A phenylalanine on a β-strand stood at the center of this site, with a histidine and a glutamate as its neighbors and a helix carrying acidic side chains nearby. The target was an Lrp/AsnC family transcriptional regulator from Burkholderia, possibly just one domain of it, and the binder was a 93-residue miniprotein. All structures and changes in binding described here were computed, and none was measured.

Target sequence: MKRLRDERYIQQDVAVVDPNKVGLPLTMLVLVQVERERVDLLDEFKRFLKSLPEVMQCYVVTGRADFVLMIAMRDIDHYEEFSTRVFRQHHNIRHFETMVVMSRVKVGLSLPIGCD

Starting binder sequence: MINIMIKRGNVLILTAELNEPGRRPFSQTLYVPLNVPPGDPPPKGWPIPVTKEDLEKKLQEFLDKIKEEVPDISEKALKYVRLFLRMAKKMFQ

In silico complex, binder last:
């Protein structure tokens, strides 16, 4: 394993944690549409999203949305505050949609290396 | 003004859209799963135009309508509906 890290095949080691046991039982998927697609505004928003500890994953995507976020929340009051701070008050957000994760059927970052 | 739409099946799709002169257009949507089997005809969506003056009344009527149309709605789902209503109220701030 040490050689794989030195050659940057392995980017990080993480434990998969039960979110209920660490006080973050609410997982949500958020799709975001920006108003203006200027490179400087998008880069600013990417840097902002990268700084947020609530955001577990963030992707720029094709399709009806510009960004897809996986977020972890303590409760719905936390989500309300987070969404106001991150989306409603942001100058370049036109629309956001939130889906509540009902079940974490499979969670991990494993790649199907050598699987058939 | 806030327009709130409901779509049905085994999911409520709640959308609030801000259309106020002099303000940037903005909307938000919350998908609330229902813990009931899908019925024969799904409930119809209700666009509900609201103004700042009738906001509280219209949002209460919206909540009453959801309970009427989905009488078996779970407390978990209602919790998300109430969250959405609080967020929609804040859109005028």
């Amino acid at each position: 394993m040490k050689r794989l890290r030195d050659e940057r095949y392995i980017q990080q080691d993480v434990a998969v944690v039960d979110p209920n046991k660490v006080g973050l039982p609410l997982t949500m998927l958020v799709l975001v549409q920006v108003e203006r697609e200027r490179v400087d505004l998008l880069d600013e928003f990417k840097r902002f999203l990268k700084s947020l500890p609530e955001v577990m994953q963030c992707y720029v995507v094709t399709g009806r949305a510009d960004f897809v976020l996986m977020i972890a929340m303590r409760d719905i009051d936390h989500y309300e505050e987070f969404s106001t701070r991150v989306f409603r008050q942001h100058h370049n957000i036109r629309h956001f949609e939130t889906m509540v994760v009902m079940s974490r059927v499979k969670v991990g970052l494993s790649l199907p290396i050598g699987c058939d | 003004m806030i327009n709130i739409m409901i779509k049905r099946g085994n999911v409520l799709i709640l959308t609030a859209e801000l259309n106020e002169p002099g303000r940037r257009p903005f909307s938000q949507t919350l998908y609330v799963p229902l813990n009931v089997p899908p019925g024969d005809p799904p409930p119809k969506g209700w666009p509900i135009p609201v103004t700042k003056e009738d906001l509280e009344k219209k949002l209460q009527e919206f909540l009453d309508k959801i309970k009427e149309e989905v009488p078996d709605i779970s407390e978990k789902a209602l919790k998300y509906v109430r969250l959405f209503l609080r967020m929609a109220k804040k859109m005028f701030q």

In the starting model, the binder's third strand paired with the target's strand through backbone hydrogen bonds to Arg94, Phe96 (the central phenylalanine) and Thr98. The binder's second helix lay against target Ile76, Asp77, Tyr79 and Glu80. Each variant was built on, and compared with, the best design so far, called the parent. All mutations were in the binder.

Given Arg24Ser and Met91Tyr, the model expected greatly diminished binding. Binder Arg24 had reached from a loop to hydrogen-bond with the backbone of target His90, His91 and Ile93, while binder Met91, on the second helix, only grazed target Arg88. The variant had no reliable placement on the target. Serine is probably too short to replace arginine's reach, though the bulky tyrosine may also have interfered.

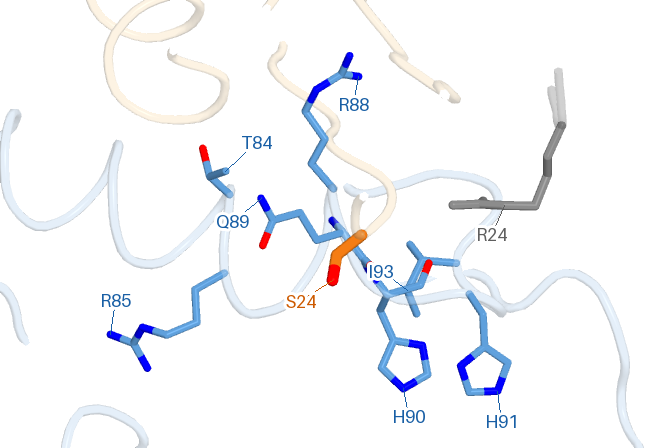
Arg24Ser on the parent's pose near target His90, His91 and Ile93, with the old side chain gray, the new one orange and target residues blue. Dashes in these pictures mark polar contacts in a single prediction; the discussion ignores those that don't recur across predictions.

Predicted binding under Tyr31Arg, Tyr80Phe and Phe92Tyr was severely impaired. Binder Tyr31, on the pairing strand, had hydrogen-bonded to target Glu97 and rested against Glu97 and Met99. On the second helix, binder Tyr80 had leaned on target Ile76 and Val100, and Phe92 had no lasting contact. No dependable complex emerged. Arginine might seem a good partner for Glu97, but it lacks the aromatic ring that covered Met99, which was one possible cost among these changes.

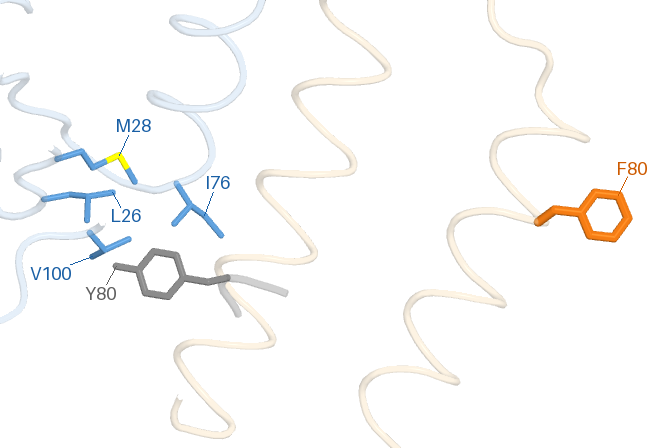
Tyr80Phe on the parent's pose, with target Leu26, Met28, Ile76 and Val100.

The variant with Asn10Ile, Glu17Asp and Phe92Tyr was flagged by the model as probably far looser than the parent. None of these binder residues, in a loop, the second strand and the second helix respectively, had touched the target consistently, yet the model could no longer settle on a bound arrangement. The contacts did not explain this.

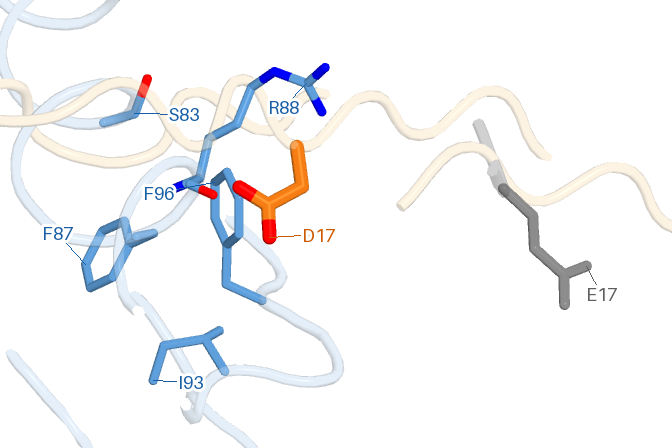
Glu17Asp on the parent's pose, with target Phe87, Arg88, Ile93 and Phe96.

Once Ser27Ile and Tyr31Arg were in place, the binder was predicted to bind much more loosely. Besides pairing its backbone with target Arg94 and Phe96, binder Ser27 had hydrogen-bonded to target His95. Isoleucine has no hydroxyl to offer, and arginine again removed the ring lying on target Met99. With both ends of the pairing strand altered, no trustworthy complex was found, and either mutation could have been responsible.

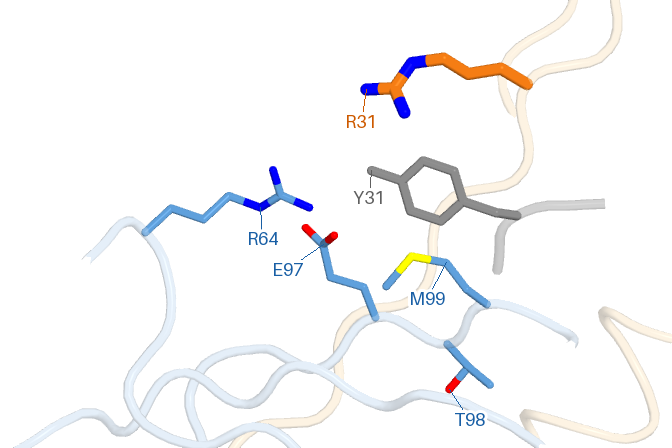
Tyr31Arg on the parent's pose, with target Glu97, Thr98 and Met99.

Given Tyr80Asp and Leu83Val, the expected binding fell sharply. Binder Tyr80 and Leu83 had formed a hydrophobic patch on the second helix, both touching target Ile76, with Tyr80 extending to Val100 and Leu83 to target Tyr79 and Glu80. The variant's position on the target was uncertain. Aspartate plausibly put a charge where a nonpolar surface was needed, and valine is both shorter than leucine and less suited to a helix.

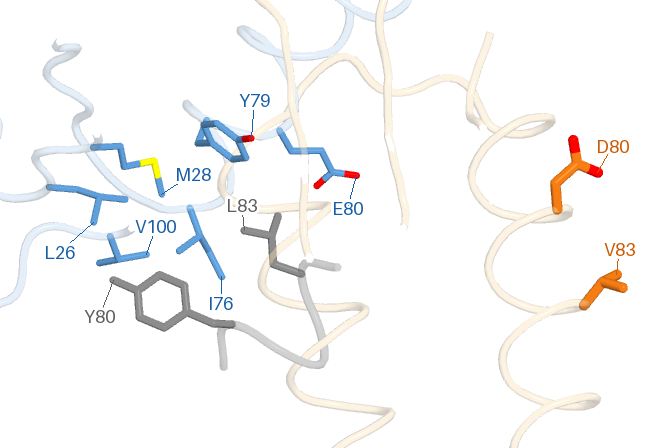
Tyr80Asp and Leu83Val on the parent's pose, with target Ile76, Tyr79, Glu80 and Val100.

Modelled binding under Ile2Lys and Phe92Met was badly impaired. Neither binder Ile2, on the first strand, nor Phe92 had a persistent target contact, but the variant could not be placed reliably. Exchanging a hydrophobic strand residue for lysine may have disturbed the binder's own fold, although the interface offered no evidence on this.

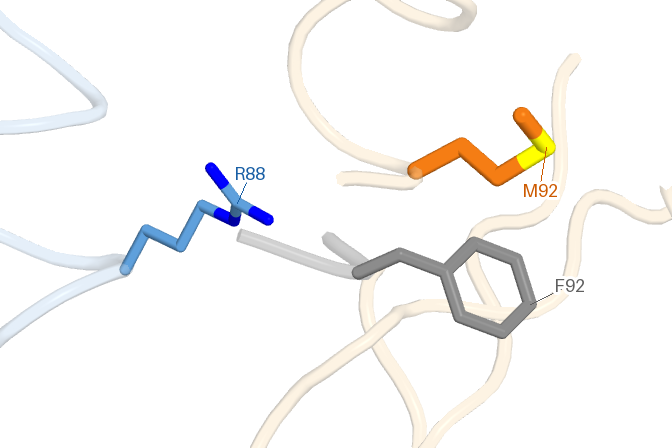
Phe92Met, with target Arg88.

The variant with Arg8Lys and Gly45Pro was flagged in the prediction as probably tighter than the parent. Binder position 8, on the first strand, and position 45, in a loop, made no regular contact with the target before or after. Proline can stiffen a loop where glycine leaves it flexible, but that was only a guess at the cause. This variant became the parent.

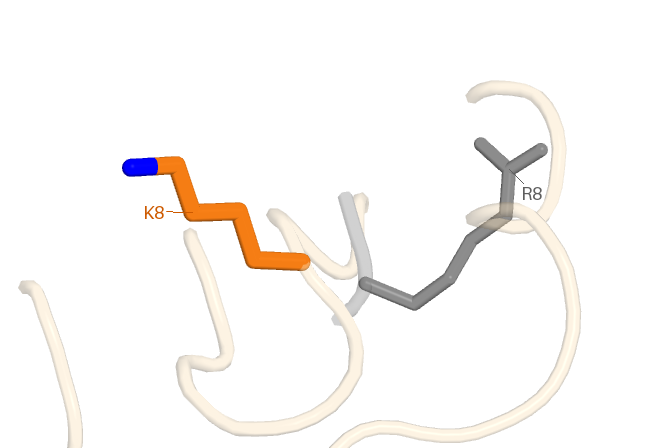
Arg8Lys with the two binders superimposed and no target residue near enough to draw.

Once Lys79Phe and Arg86Tyr were introduced, the binder was expected to hold the target far more loosely. On the second helix, binder Lys79 only brushed target Ile76 in this parent, whereas binder Arg86 formed salt bridges with target Asp77 and Glu80. No credible bound structure resulted. Tyrosine cannot balance those acidic side chains, so the lost charge was the likelier cause, though it was not tested alone.

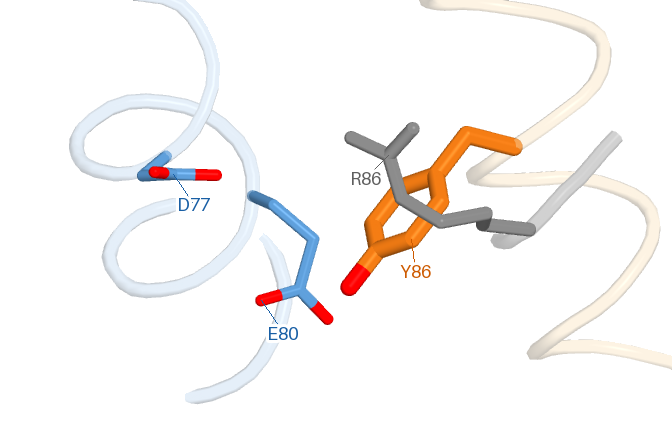
Arg86Tyr, with target Asp77 and Glu80.

Given Ser27Val and Arg86Leu, the model expected much weaker binding. Both mutations put a hydrocarbon where a polar group had met the target: binder Ser27 at His95, and binder Arg86 at Asp77 and Glu80. The model again found no convincing placement. Valine generally favors strands, but any such benefit apparently did not make up for the polar partners removed.

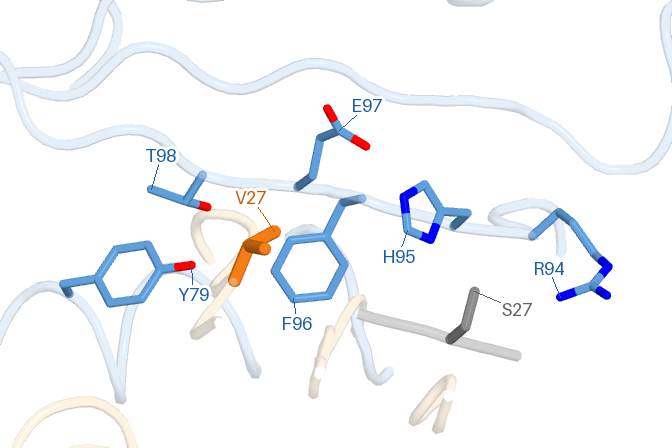
Ser27Val on the parent's pose, with target Arg94, His95 and Phe96.

Predicted binding under Phe26Tyr and Leu30Ile was impaired. Both residues sat on the binder's pairing strand. Phe26 had nestled among target Arg88, Ile93 and Phe96, and tyrosine kept Arg88 and Ile93 but lost Phe96. Leu30 had rested on target Thr98, which isoleucine hardly reached. The added hydroxyl may have shifted the ring, and isoleucine's branch near the backbone may have fitted less well, so even conservative mutations seemed to loosen the packing.

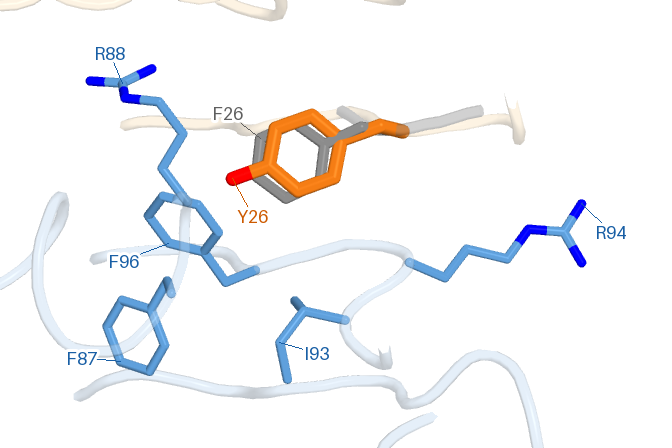
Phe26Tyr, with target Arg88, Ile93 and Phe96.

The variant with Asn3Leu, Thr29Arg and Phe92Met was predicted to bind more tightly than the parent. Binder Thr29 had paired its backbone with target Phe96 and Thr98 and lain against Glu97. Arginine preserved all of this, added a salt bridge to Glu97 and also packed against target His95. Binder positions 3, on the first strand, and 92 stayed without steady contacts. The new charge pair was the most plausible source of the gain, although no variant isolated it. All three mutations were carried forward, and the presence of Phe92Met suggested that Ile2Lys had been the trouble in their earlier pairing.

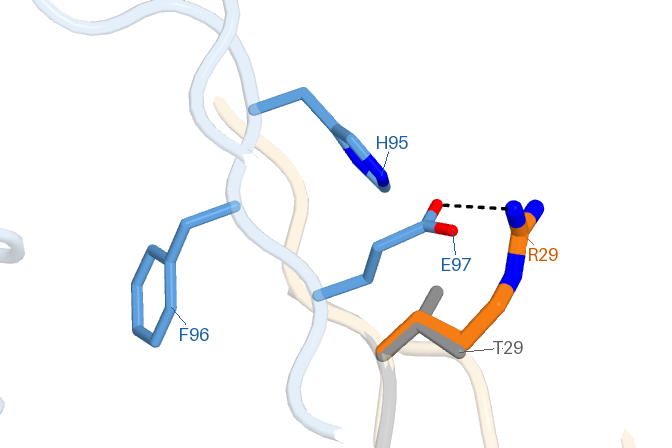
Thr29Arg, with target His95, Phe96 and Glu97.

Once Lys8Glu and Pro47Ser were made, the binder was predicted to bind more tightly. These positions, on the binder's first and fourth strands, had no sustained target contact in either design, so the contacts left the gain unexplained. Serine does restore a backbone NH that proline lacks, which might suit a strand. The variant became the new parent.

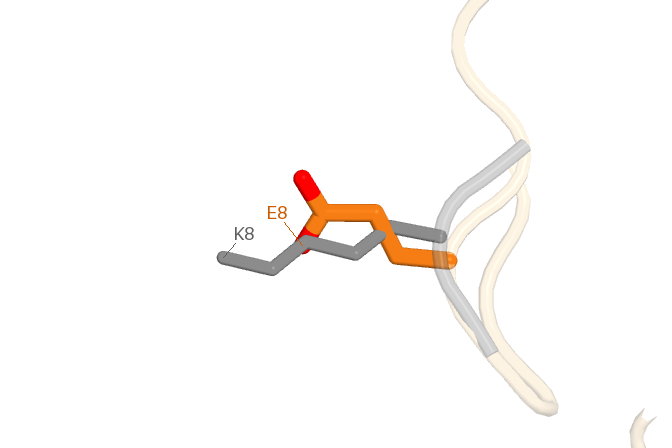
Lys8Glu, with no target residue close enough to be shown.

Given Ser27Leu and Lys79Trp, the model expected strongly diminished binding. Binder Leu27 kept the backbone pairing with target Arg94 and Phe96 but merely pressed against His95, to which serine had hydrogen-bonded, and binder Arg29 lost its own contact with that histidine. Binder Trp79 packed on target Ile76 more fully than lysine had, and binder Arg86 gained packing on target Glu80. The added contact evidently did not compensate. As with isoleucine and valine, the result suggested that position 27 needed a small polar side chain.

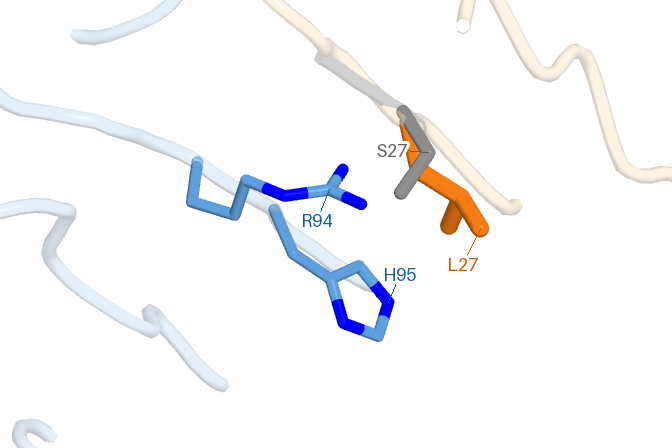
Ser27Leu, with target Arg94 and His95.

Computed binding under Arg24His, Ser27Lys and Arg29Tyr was heavily impaired. In the parent, binder Arg24 hydrogen-bonded to the backbone of target His91, Ser27 to target His95, and Arg29 formed its salt bridge with target Glu97. The variant had no well-defined bound position. Histidine has less reach than arginine, lysine is much longer than serine, and tyrosine is uncharged, so any of these could have contributed.

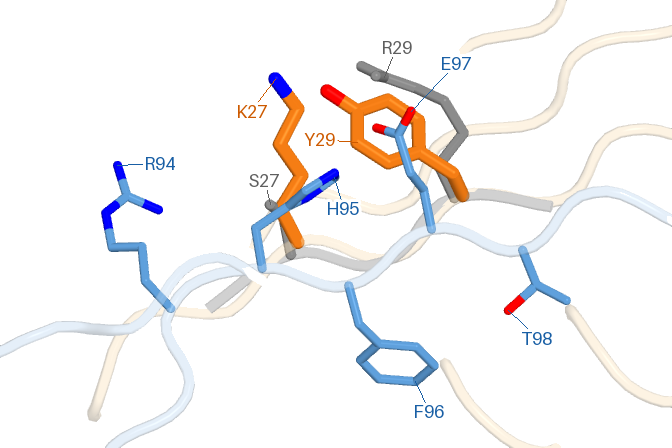
Arg29Tyr and Ser27Lys on the parent's pose, with target His95, Phe96 and Glu97.

The variant with Leu30Ala, Tyr31Phe and Lys90Arg was flagged by the model as probably much looser than the parent. Binder Ala30 scarcely met target Thr98, and Phe31 still covered target Glu97 and Met99 but could not hydrogen-bond to the glutamate. On the second helix, binder Arg90 kept lysine's salt bridge to target Glu80 and now hydrogen-bonded to target Arg88 through the backbone instead of packing on it. Elsewhere, binder Pro33 lost target Val100 and binder Leu83 lost target Tyr79, despite new packing of binder Phe26 on Phe87 and Arg86 on Glu80. Trimming the strand's side chains seemed the likeliest cause.

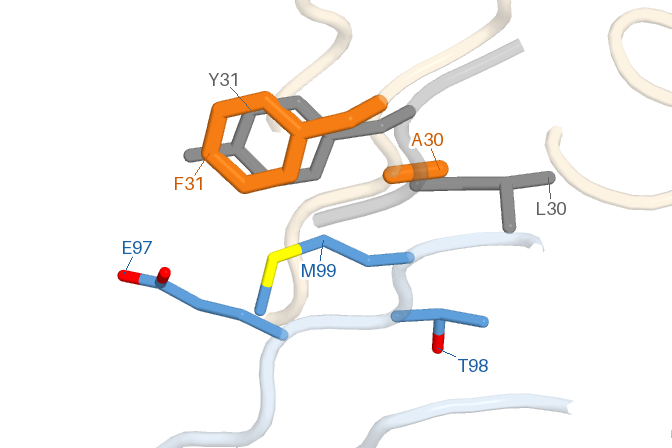
Tyr31Phe and Leu30Ala, with target Glu97, Thr98 and Met99.

Once Leu30Val and Lys79Arg were in place, the binder was predicted to bind more loosely. Binder Val30 made only glancing contact with target Thr98, and binder Arg79 skimmed target Ile76 just as lysine had. Binder Phe26 and Arg86 picked up packing on target Arg94 and Glu80 respectively, apparently to little avail. Isoleucine, alanine and valine had each fallen short of Thr98, suggesting that leucine's shape mattered, though each had come with other mutations.

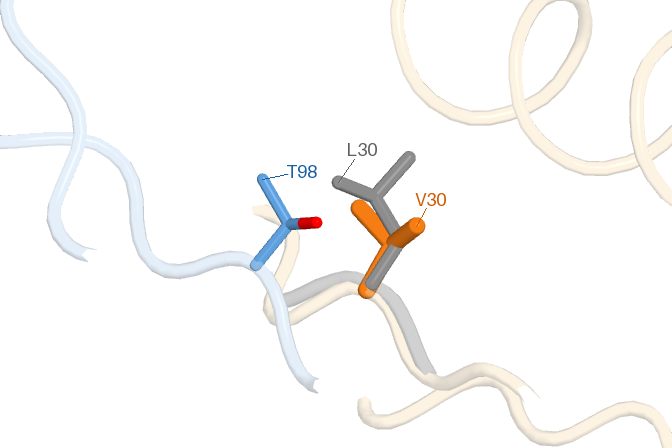
Leu30Val, with target Thr98.

Given Val11Thr and Pro49Asp, the model expected essentially unaltered binding. These positions, on the binder's second and fourth strands, had no stable contact with the target before or after, consistent with the lack of effect. The parent was retained.

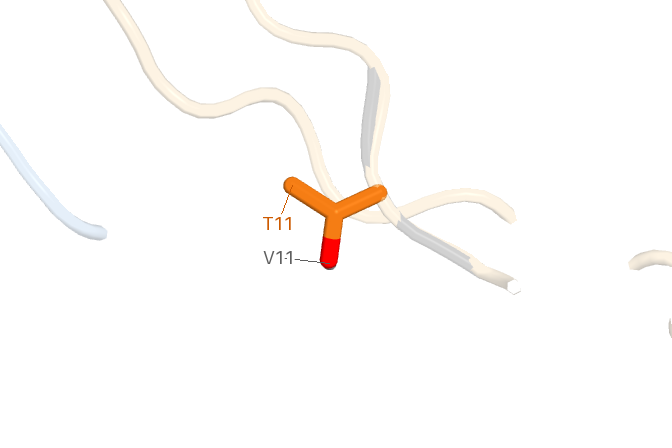
Val11Thr, with no target residue within drawing distance.

The best design overall was the variant that introduced Lys8Glu and Pro47Ser. Relative to the start it carried Asn3Leu, Arg8Glu, Thr29Arg, Gly45Pro, Pro47Ser and Phe92Met, of which only Thr29Arg steadily touched the target. Its interface was modelled with confidence, and its predicted binding was far better than that of the starting design.

Final binder sequence: MILIMIKEGNVLILTAELNEPGRRPFSQRLYVPLNVPPGDPPPKPWSIPVTKEDLEKKLQEFLDKIKEEVPDISEKALKYVRLFLRMAKKMMQ

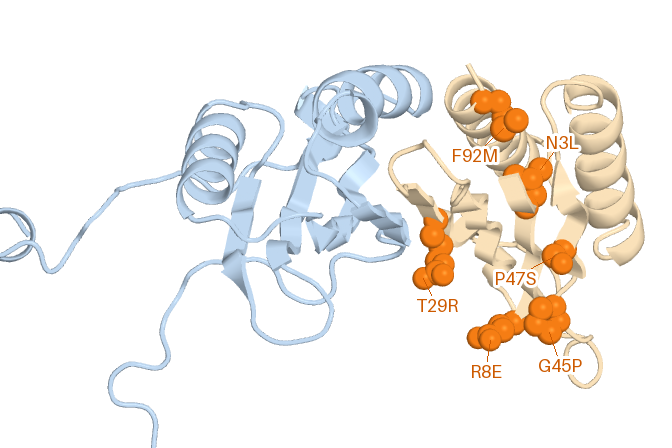
The whole final complex, with the target pale blue, the binder pale orange and side chains that differ from the start as orange spheres.

The predictions favored a binder strand paired with target Arg94, Phe96 and Thr98, with closely fitted side chains along it. These were phenylalanine at binder position 26 against target Ile93 and Phe96, a small hydrogen-bonding serine at 27 for His95, and leucine at 30 on Thr98. Target Glu97 was best served by arginine at 29 together with tyrosine at 31, whose ring also covered Met99. In the preceding loop, the favored designs kept a long arginine at 24 reaching the backbone of target His91. On the binder's helix they kept hydrophobic Tyr80 and Leu83 over target Ile76, with positive Arg86 facing target Asp77 and Glu80 and Lys90 facing Glu80.

The predictions disfavored variants with a larger side chain at binder position 27, a shorter or β-branched one at 30, a replacement for tyrosine at 31, an acid at 80 or no charge at 86, and extra bulk at 79 brought no evident benefit. Because mutations always came in groups, these preferences were inferences, firmest where they recurred. Positions away from the interface also moved predicted binding in both directions, so they could not be assumed free to change.